Biochemist: What surface does this minibinder cover on its target, a STAS/SEC14 domain-containing protein from Hoeflea?

The target sequence is: MITVLEGYPDDVLAVSFTGTVTANDYETVLVPETSRRVDQHGSIRLLCQMGPEFEAMAPGAMWSDTKLGLSRWSDFERLAFVSDVVWLRDAIMIFAPVLHYPVRTFANAELAQARAWVLEGK

The starting binder is: NEEIRRAVREAREAFLAVLRKVKEDEDDEDSEEDEEAVIELWYDVAKLPPAVRRGDAERVVEIARRMVSTARRVLSQ

The predicted pose of the binder on its target:
Amino acid sequence: MITVLEGYPDDVLAVSFTGTVTANDYETVLVPETSRRVDQHGSIRLLCQMGPEFEAMAPGAMWSDTKLGLSRWSDFERLAFVSDVVWLRDAIMIFAPVLHYPVRTFANAELAQARAWVLEGK
Amino acid sequence: NEEIRRAVREAREAFLAVLRKVKEDEDDEDSEEDEEAVIELWYDVAKLPPAVRRGDAERVVEIARRMVSTARRVLSQ
Repeated sequence: MITVLEGYPDDVLAVSFTGTVTANDYETVLVPETSRRVDQHGSIRLLCQMGPEFEAMAPGAMWSDTKLGLSRWSDFERLAFVSDVVWLRDAIMIFAPVLHYPVRTFANAELAQARAWVLEGK
Repeated sequence: NEEIRRAVREAREAFLAVLRKVKEDEDDEDSEEDEEAVIELWYDVAKLPPAVRRGDAERVVEIARRMVSTARRVLSQ
């Protein structure tokens, strides 16, 4: 399931991943919320929380995520990932050097720091 | 370890080559082969960090070679 977190400006999309995240979660939540905000603001910042209740990405969600990332390649200003899963944080940082925008990872206990970072200068 | 760093770089480049093909093919034909390859590559990427952290150069090289083989299969179509 993908849930939009409240308390962020409209040009900052904050989401929580819980349980098994599916292609339908991308199509009904993440894609529409990304598209609306990019259309209105030109570029956005993203915060993705994969906390203790996050279980897995379904294969269809992996494909949907790839298509979204490619279609919106230039539309992100910052990405924050909040998770205690060490291998996930390390995997994300493998690709960080090829991105033209900052990507940071935070522990679950550092959600406030992640929020402050995506809100920096706003 | 130089061998591990080289293997990670090759794996990243293989995945990026597939992503470039998928982006170039983003018109109406969803390729089942592209979808399968991208999913396989994500599973392989998930296996790299534990092997790198252990310093398991044989495992990192094995994963990287599998990712390159996946990329070659997709790019040859």

Structural biologist: A largely hydrophobic, helical surface, including target Trp63, Leu70, Trp87 and Phe95. The first two of the binder's three helices lie across it. All structures and binding outcomes here are computed rather than measured.

Biochemist: Call the best binder so far the incumbent, with every swap made on it. Would phenylalanine in place of both Val22 and Ala46 change binding?

Structural biologist: Yes, predicted binding is far weaker. Val22 normally sits against target Trp63 and Leu70, and Ala46 against target Trp87. The variant cannot be placed reliably, so crowding by either ring is only an inference.

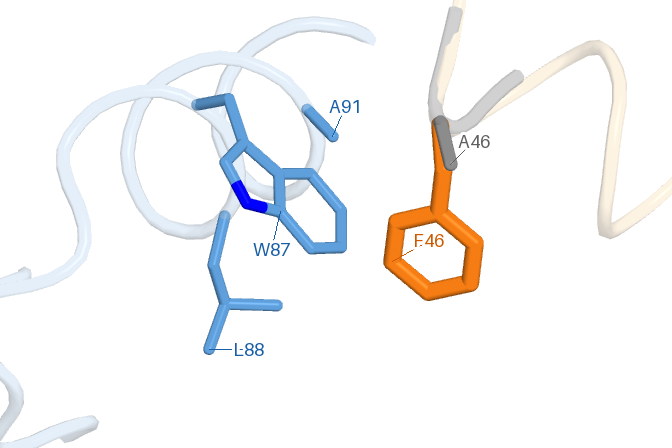
Phenylalanine in place of Ala46, overlaid on the earlier pose, with the old side chain gray, the new one orange, and target Trp87, Leu88 and Ala91 blue. In every panel, a dashed line is a polar contact in that particular model; the text follows the consensus of the predictions, so the two can differ.

Biochemist: Is methionine in place of Phe15, with serine in place of Lys23, an improvement or a regression?

Structural biologist: A large predicted regression, with no dependable binding geometry. Phe15 ordinarily meets target Phe95, while Lys23 hydrogen-bonds to the backbone of target Leu70. Losing the aromatic pairing may be costly, though neither swap is isolated.

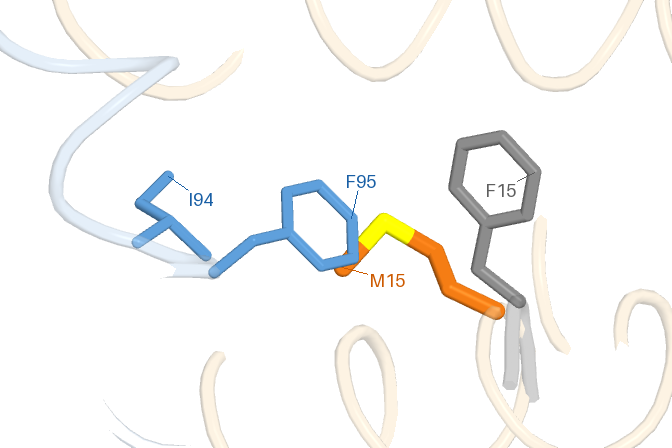
Methionine in place of Phe15, overlaid on the earlier pose beside target Ile94 and Phe95.

Biochemist: Tell me whether methionine in place of Leu16, with proline in place of Arg53, improves affinity.

Structural biologist: No, predicted affinity drops sharply, and the binder's placement is uncertain. Leu16 only grazes target Val98, but Arg53 forms a salt bridge with target Asp90. Proline cannot supply that charge and may also distort the second helix.

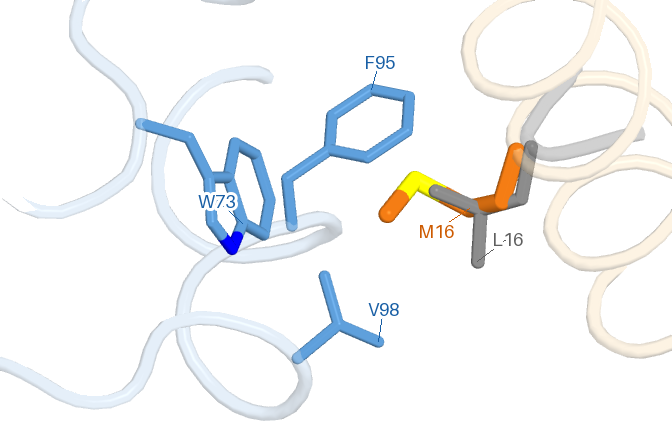
Methionine in place of Leu16, overlaid on the earlier pose beside target Trp73, Phe95 and Val98.

Biochemist: Would alanine in place of both Lys23 and Ser76 make any difference?

Structural biologist: Yes, modelled binding is stronger, and this becomes the incumbent. Position 23 trades its backbone hydrogen bond for nonpolar contact with target Leu70, and binder Arg53 gains contact with target Val86. Position 76 stays off the interface. Alanine's preference for helices might help at either site.

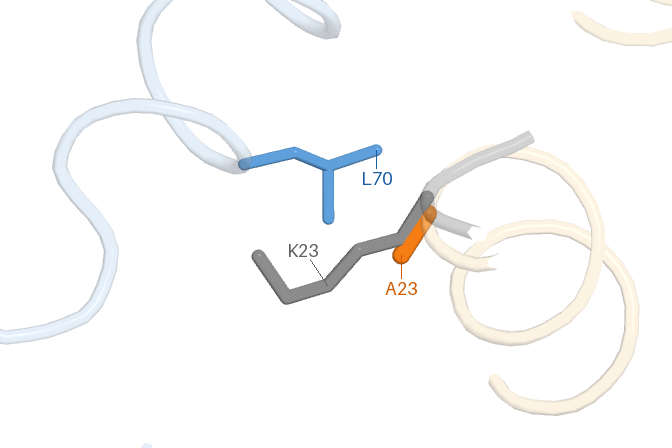
Alanine in place of Lys23, beside target Leu70.

Biochemist: Is histidine in place of Glu35, with glycine in place of Pro49, a step forward or back?

Structural biologist: A long step back in predicted binding. Position 35 still meets target Trp63. However, Pro49 rests against target Trp87, Asp90, Ala91 and Ile94, whereas glycine merely brushes Asp90 and Ile94. Binder Trp42 also loses its hydrogen bond to the backbone of target Met62. New contacts elsewhere apparently fail to compensate.

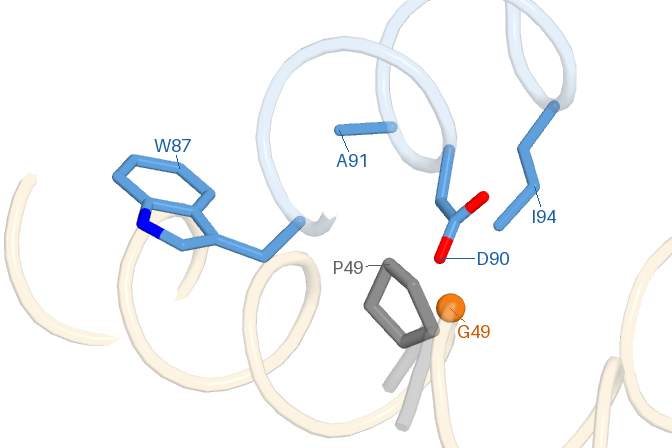
Glycine in place of Pro49, with target Trp87, Asp90, Ala91 and Ile94.

Biochemist: Does affinity improve with tyrosine in place of Ile39 and glutamate in place of Met67?

Structural biologist: No, computed affinity falls steeply, and no convincing complex emerges. In the incumbent, Ile39 touches target Pro59, and Met67 reaches target Phe95 from the third helix. Extra bulk at the first site or charge at the second could be responsible.

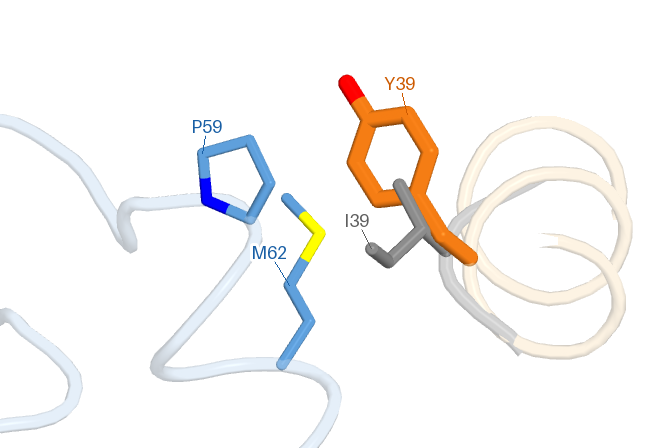
Tyrosine in place of Ile39, overlaid on the earlier pose beside target Pro59 and Met62.

Biochemist: Would glutamate in place of Arg12, with valine in place of Leu19, alter binding?

Structural biologist: Yes, it is predicted to be much weaker. Glu12 touches target Phe95 and Val98 but lacks arginine's hydrogen bond to the backbone of target Ile94; a carboxylate has no hydrogen to donate. Val19 still reaches target Leu70, although valine suits helices less well than leucine. Either swap could matter.

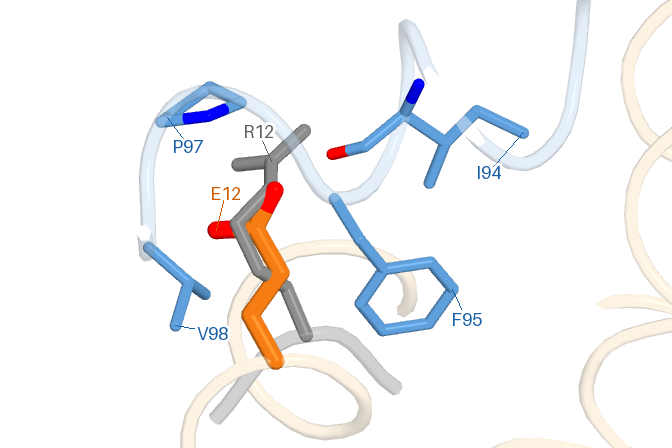
Glutamate in place of Arg12, with target Ile94, Phe95, Pro97 and Val98.

Biochemist: Take leucine in place of Val22, lysine in place of Glu26 and valine in place of Ile39. Improvement or regression?

Structural biologist: A predicted regression. Leu22 keeps target Leu70 but loses Trp63, and Lys26 gives up a faint contact with target Ser71. Val39 retains target Pro59 and adds Met62. Binder Ala23 and Asp34 also lose contacts, suggesting a poorer fit around target Leu70 and Trp63.

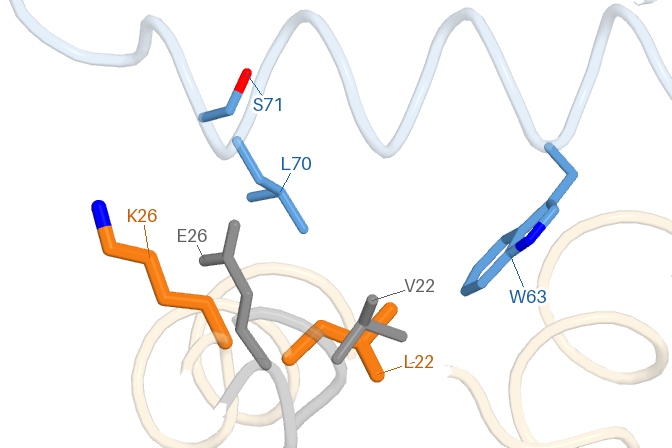
Leucine in place of Val22 and lysine in place of Glu26, with target Trp63, Leu70 and Ser71.

Biochemist: Tell me whether tyrosine in place of both Ala46 and Met67 raises affinity.

Structural biologist: No, expected affinity drops greatly. The positions keep their respective target partners, Trp87 and Phe95, but binder Asp34 loses target Trp63 and binder Val45 loses target Phe95. The larger rings may displace other parts of the interface.

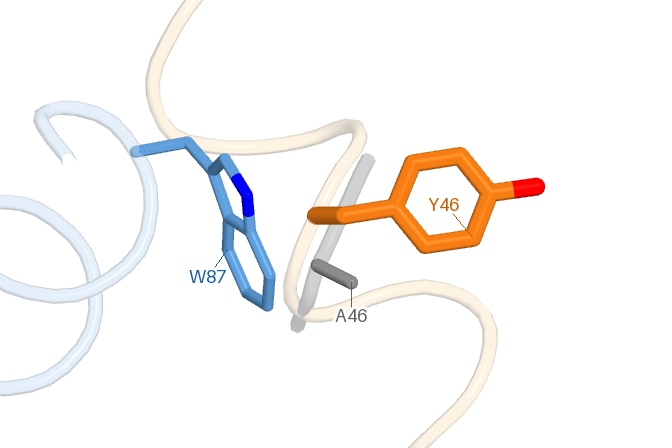
Tyrosine in place of Ala46, beside target Trp87.

Biochemist: Would valine in place of Arg12, with alanine in place of Tyr43, bind any differently?

Structural biologist: Yes, far more weakly in the prediction. Val12 only skims target Ile94 and Phe95, without arginine's backbone hydrogen bond, and Ala43 loses tyrosine's contact with target Met62. Both replacements seem too short for their sites.

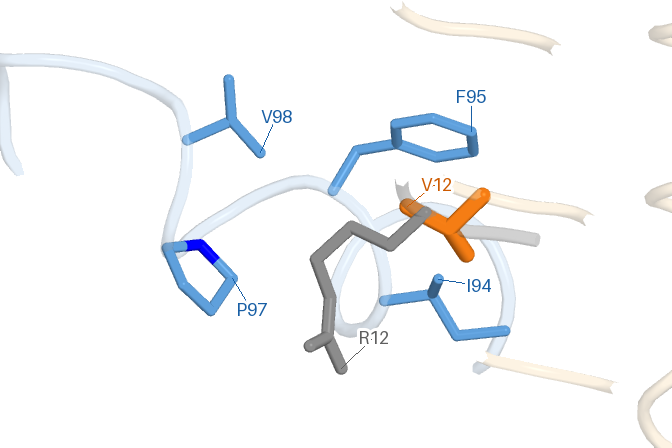
Valine in place of Arg12, with target Ile94, Phe95, Pro97 and Val98.

Biochemist: Are arginine in place of Leu16, tyrosine in place of Trp42 and glycine in place of Ala46 together a gain or a loss?

Structural biologist: A predicted gain, and all three carry forward. Where Leu16 touches target Val98, Arg16 hydrogen-bonds to the backbone of target Pro97. Tyr42 gives up tryptophan's contact with target Met57 and its bond to the Met62 backbone, but still lies against Met62 and hydrogen-bonds to target Asp65 as well as Thr66. Gly46 hardly reaches target Trp87. The new polar contacts may outweigh the lost packing.

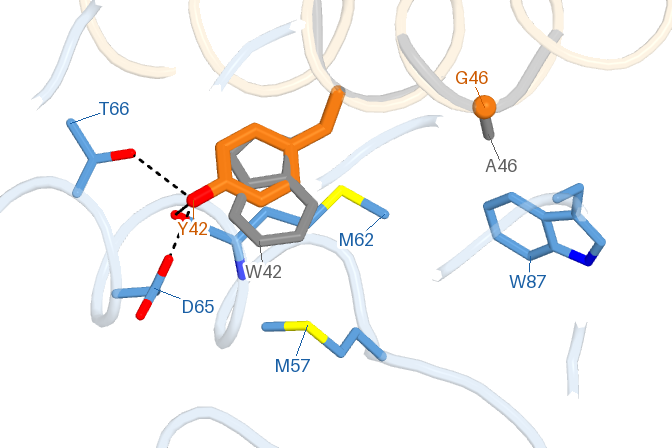
Tyrosine in place of Trp42 and glycine in place of Ala46, with target Met57, Met62, Asp65, Thr66 and Trp87.

Biochemist: Does leucine in place of Pro50, with isoleucine in place of Met67, improve affinity?

Structural biologist: No, modelled affinity is far lower. Pro50 normally rests on target Trp87 and Met67 on target Phe95. Both replacements are hydrophobic, so shape may matter, but there is no trustworthy pose to explain the loss.

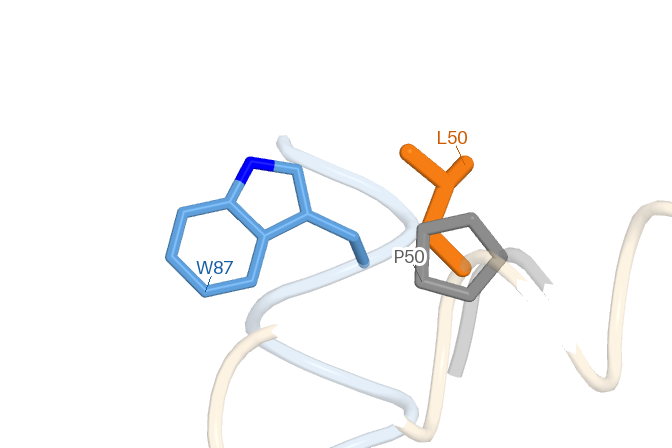
Leucine in place of Pro50, overlaid on the earlier pose beside target Trp87.

Biochemist: Would glutamine in place of Glu35, with alanine in place of Pro49, change binding?

Structural biologist: Yes, predicted binding strengthens, giving a new incumbent. Gln35 keeps target Trp63. Ala49 holds target Asp90 and Ala91 while releasing Trp87 and Ile94, and binder Val45 and Val52 pick up target Ala91 and Ile94, respectively. Unlike glycine, alanine offers a methyl group and favors a helix, which may explain the contrast, though the accompanying swap differs too.

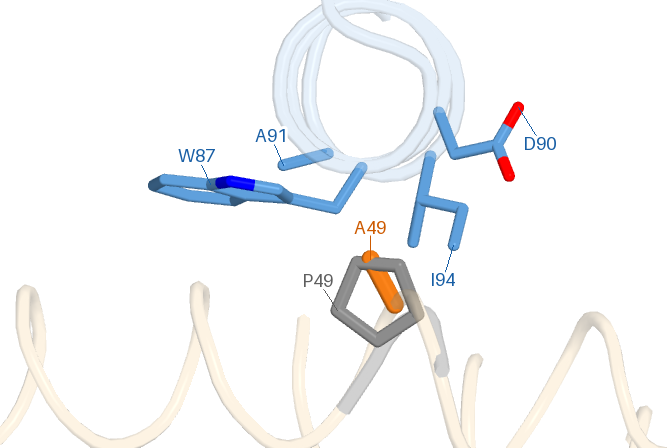
Alanine in place of Pro49, with target Trp87, Asp90, Ala91 and Ile94.

Biochemist: Is phenylalanine in place of Arg16, with valine in place of Leu19, an improvement or a regression?

Structural biologist: A large computed regression. Phe16 keeps target Val98 but loses the hydrogen bond to target Pro97. Val19 still touches target Leu70, yet both variants containing it fare badly, casting suspicion on the shorter, branched side chain.

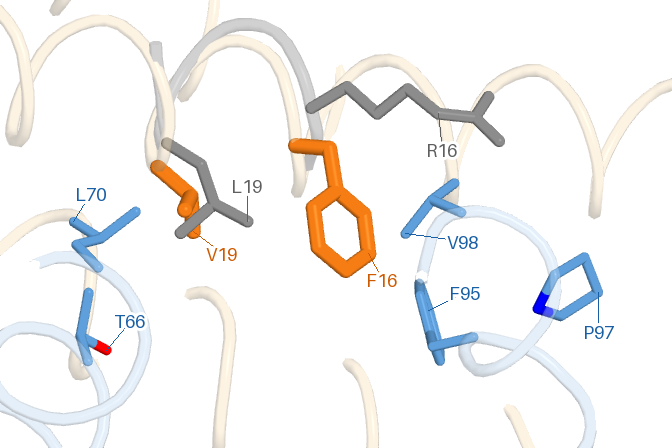
Phenylalanine in place of Arg16 and valine in place of Leu19, with target Thr66, Leu70, Phe95, Pro97 and Val98.

Biochemist: Tell me whether methionine in place of both Glu26 and Val45 improves affinity.

Structural biologist: Yes, predicted affinity improves, and both swaps join the incumbent. Glu26 has no lasting contact, whereas Met26 lies against target Lys67, Leu70 and Ser71. Met45 keeps target Phe95 but loses Ala91, and binder Phe15 regains target Val98. Extending the packed surface plausibly helps, though the swaps are not separated.

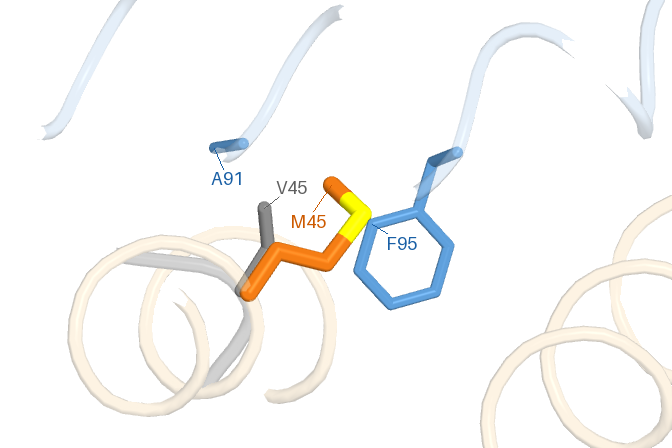
Methionine in place of Val45, with target Ala91 and Phe95.

Biochemist: Would glutamine in place of Arg16, with arginine in place of Glu29, bind differently?

Structural biologist: No, predicted binding is essentially unchanged, so the incumbent stays. Gln16 retains target Val98 without bonding to Pro97, suggesting that this hydrogen bond is dispensable. Binder position 29, in a loop, engages the target in neither form.

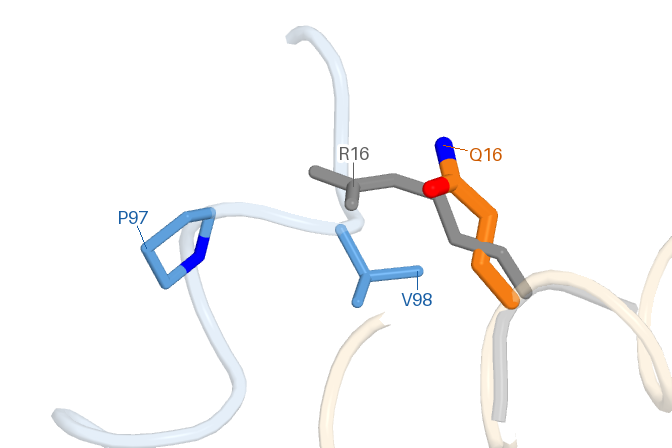
Glutamine in place of Arg16, with target Pro97 and Val98.

Biochemist: Which design is best overall?

Structural biologist: The incumbent carrying Arg16, Ala23, Met26, Gln35, Tyr42, Met45, Gly46, Ala49 and Ala76. It has a confidently modelled interface and is predicted to bind far better than the start.

Its sequence is: NEEIRRAVREAREAFRAVLRKVAEDMDDEDSEEDQEAVIELYYDMGKLAPAVRRGDAERVVEIARRMVSTARRVLAQ

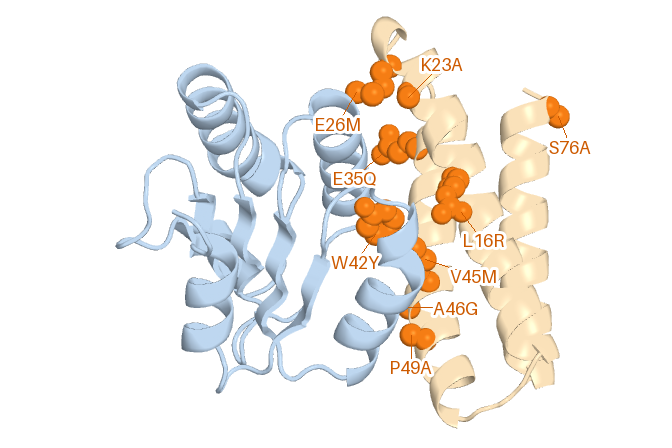
The final complex, with the target pale blue, the binder pale orange and side chains that differ from the start as orange spheres.

Biochemist: What does this target want from a binder?

Structural biologist: The predictions favor broad hydrophobic coverage with a few polar anchors, although grouped swaps make each preference an inference. On the binder's first helix, that means Arg12 bonding to the backbone of target Ile94, aromatic Phe15 against target Phe95, and nonpolar Leu19, Val22, Ala23 and Met26 around target Leu70.

On the second, they favor Tyr42 bonding to target Asp65 and Thr66, Tyr43 covering target Met62, a small residue at 46, alanine at 49, Pro50 against target Trp87, and Arg53 paired with target Asp90. Flexible methionines at binder positions 45 and 67 suit target Phe95.

They disfavor binders that replace Arg12 or Met67, shorten Leu19 to valine, enlarge Val22, put an aromatic ring at 46 or strip position 49 down to glycine.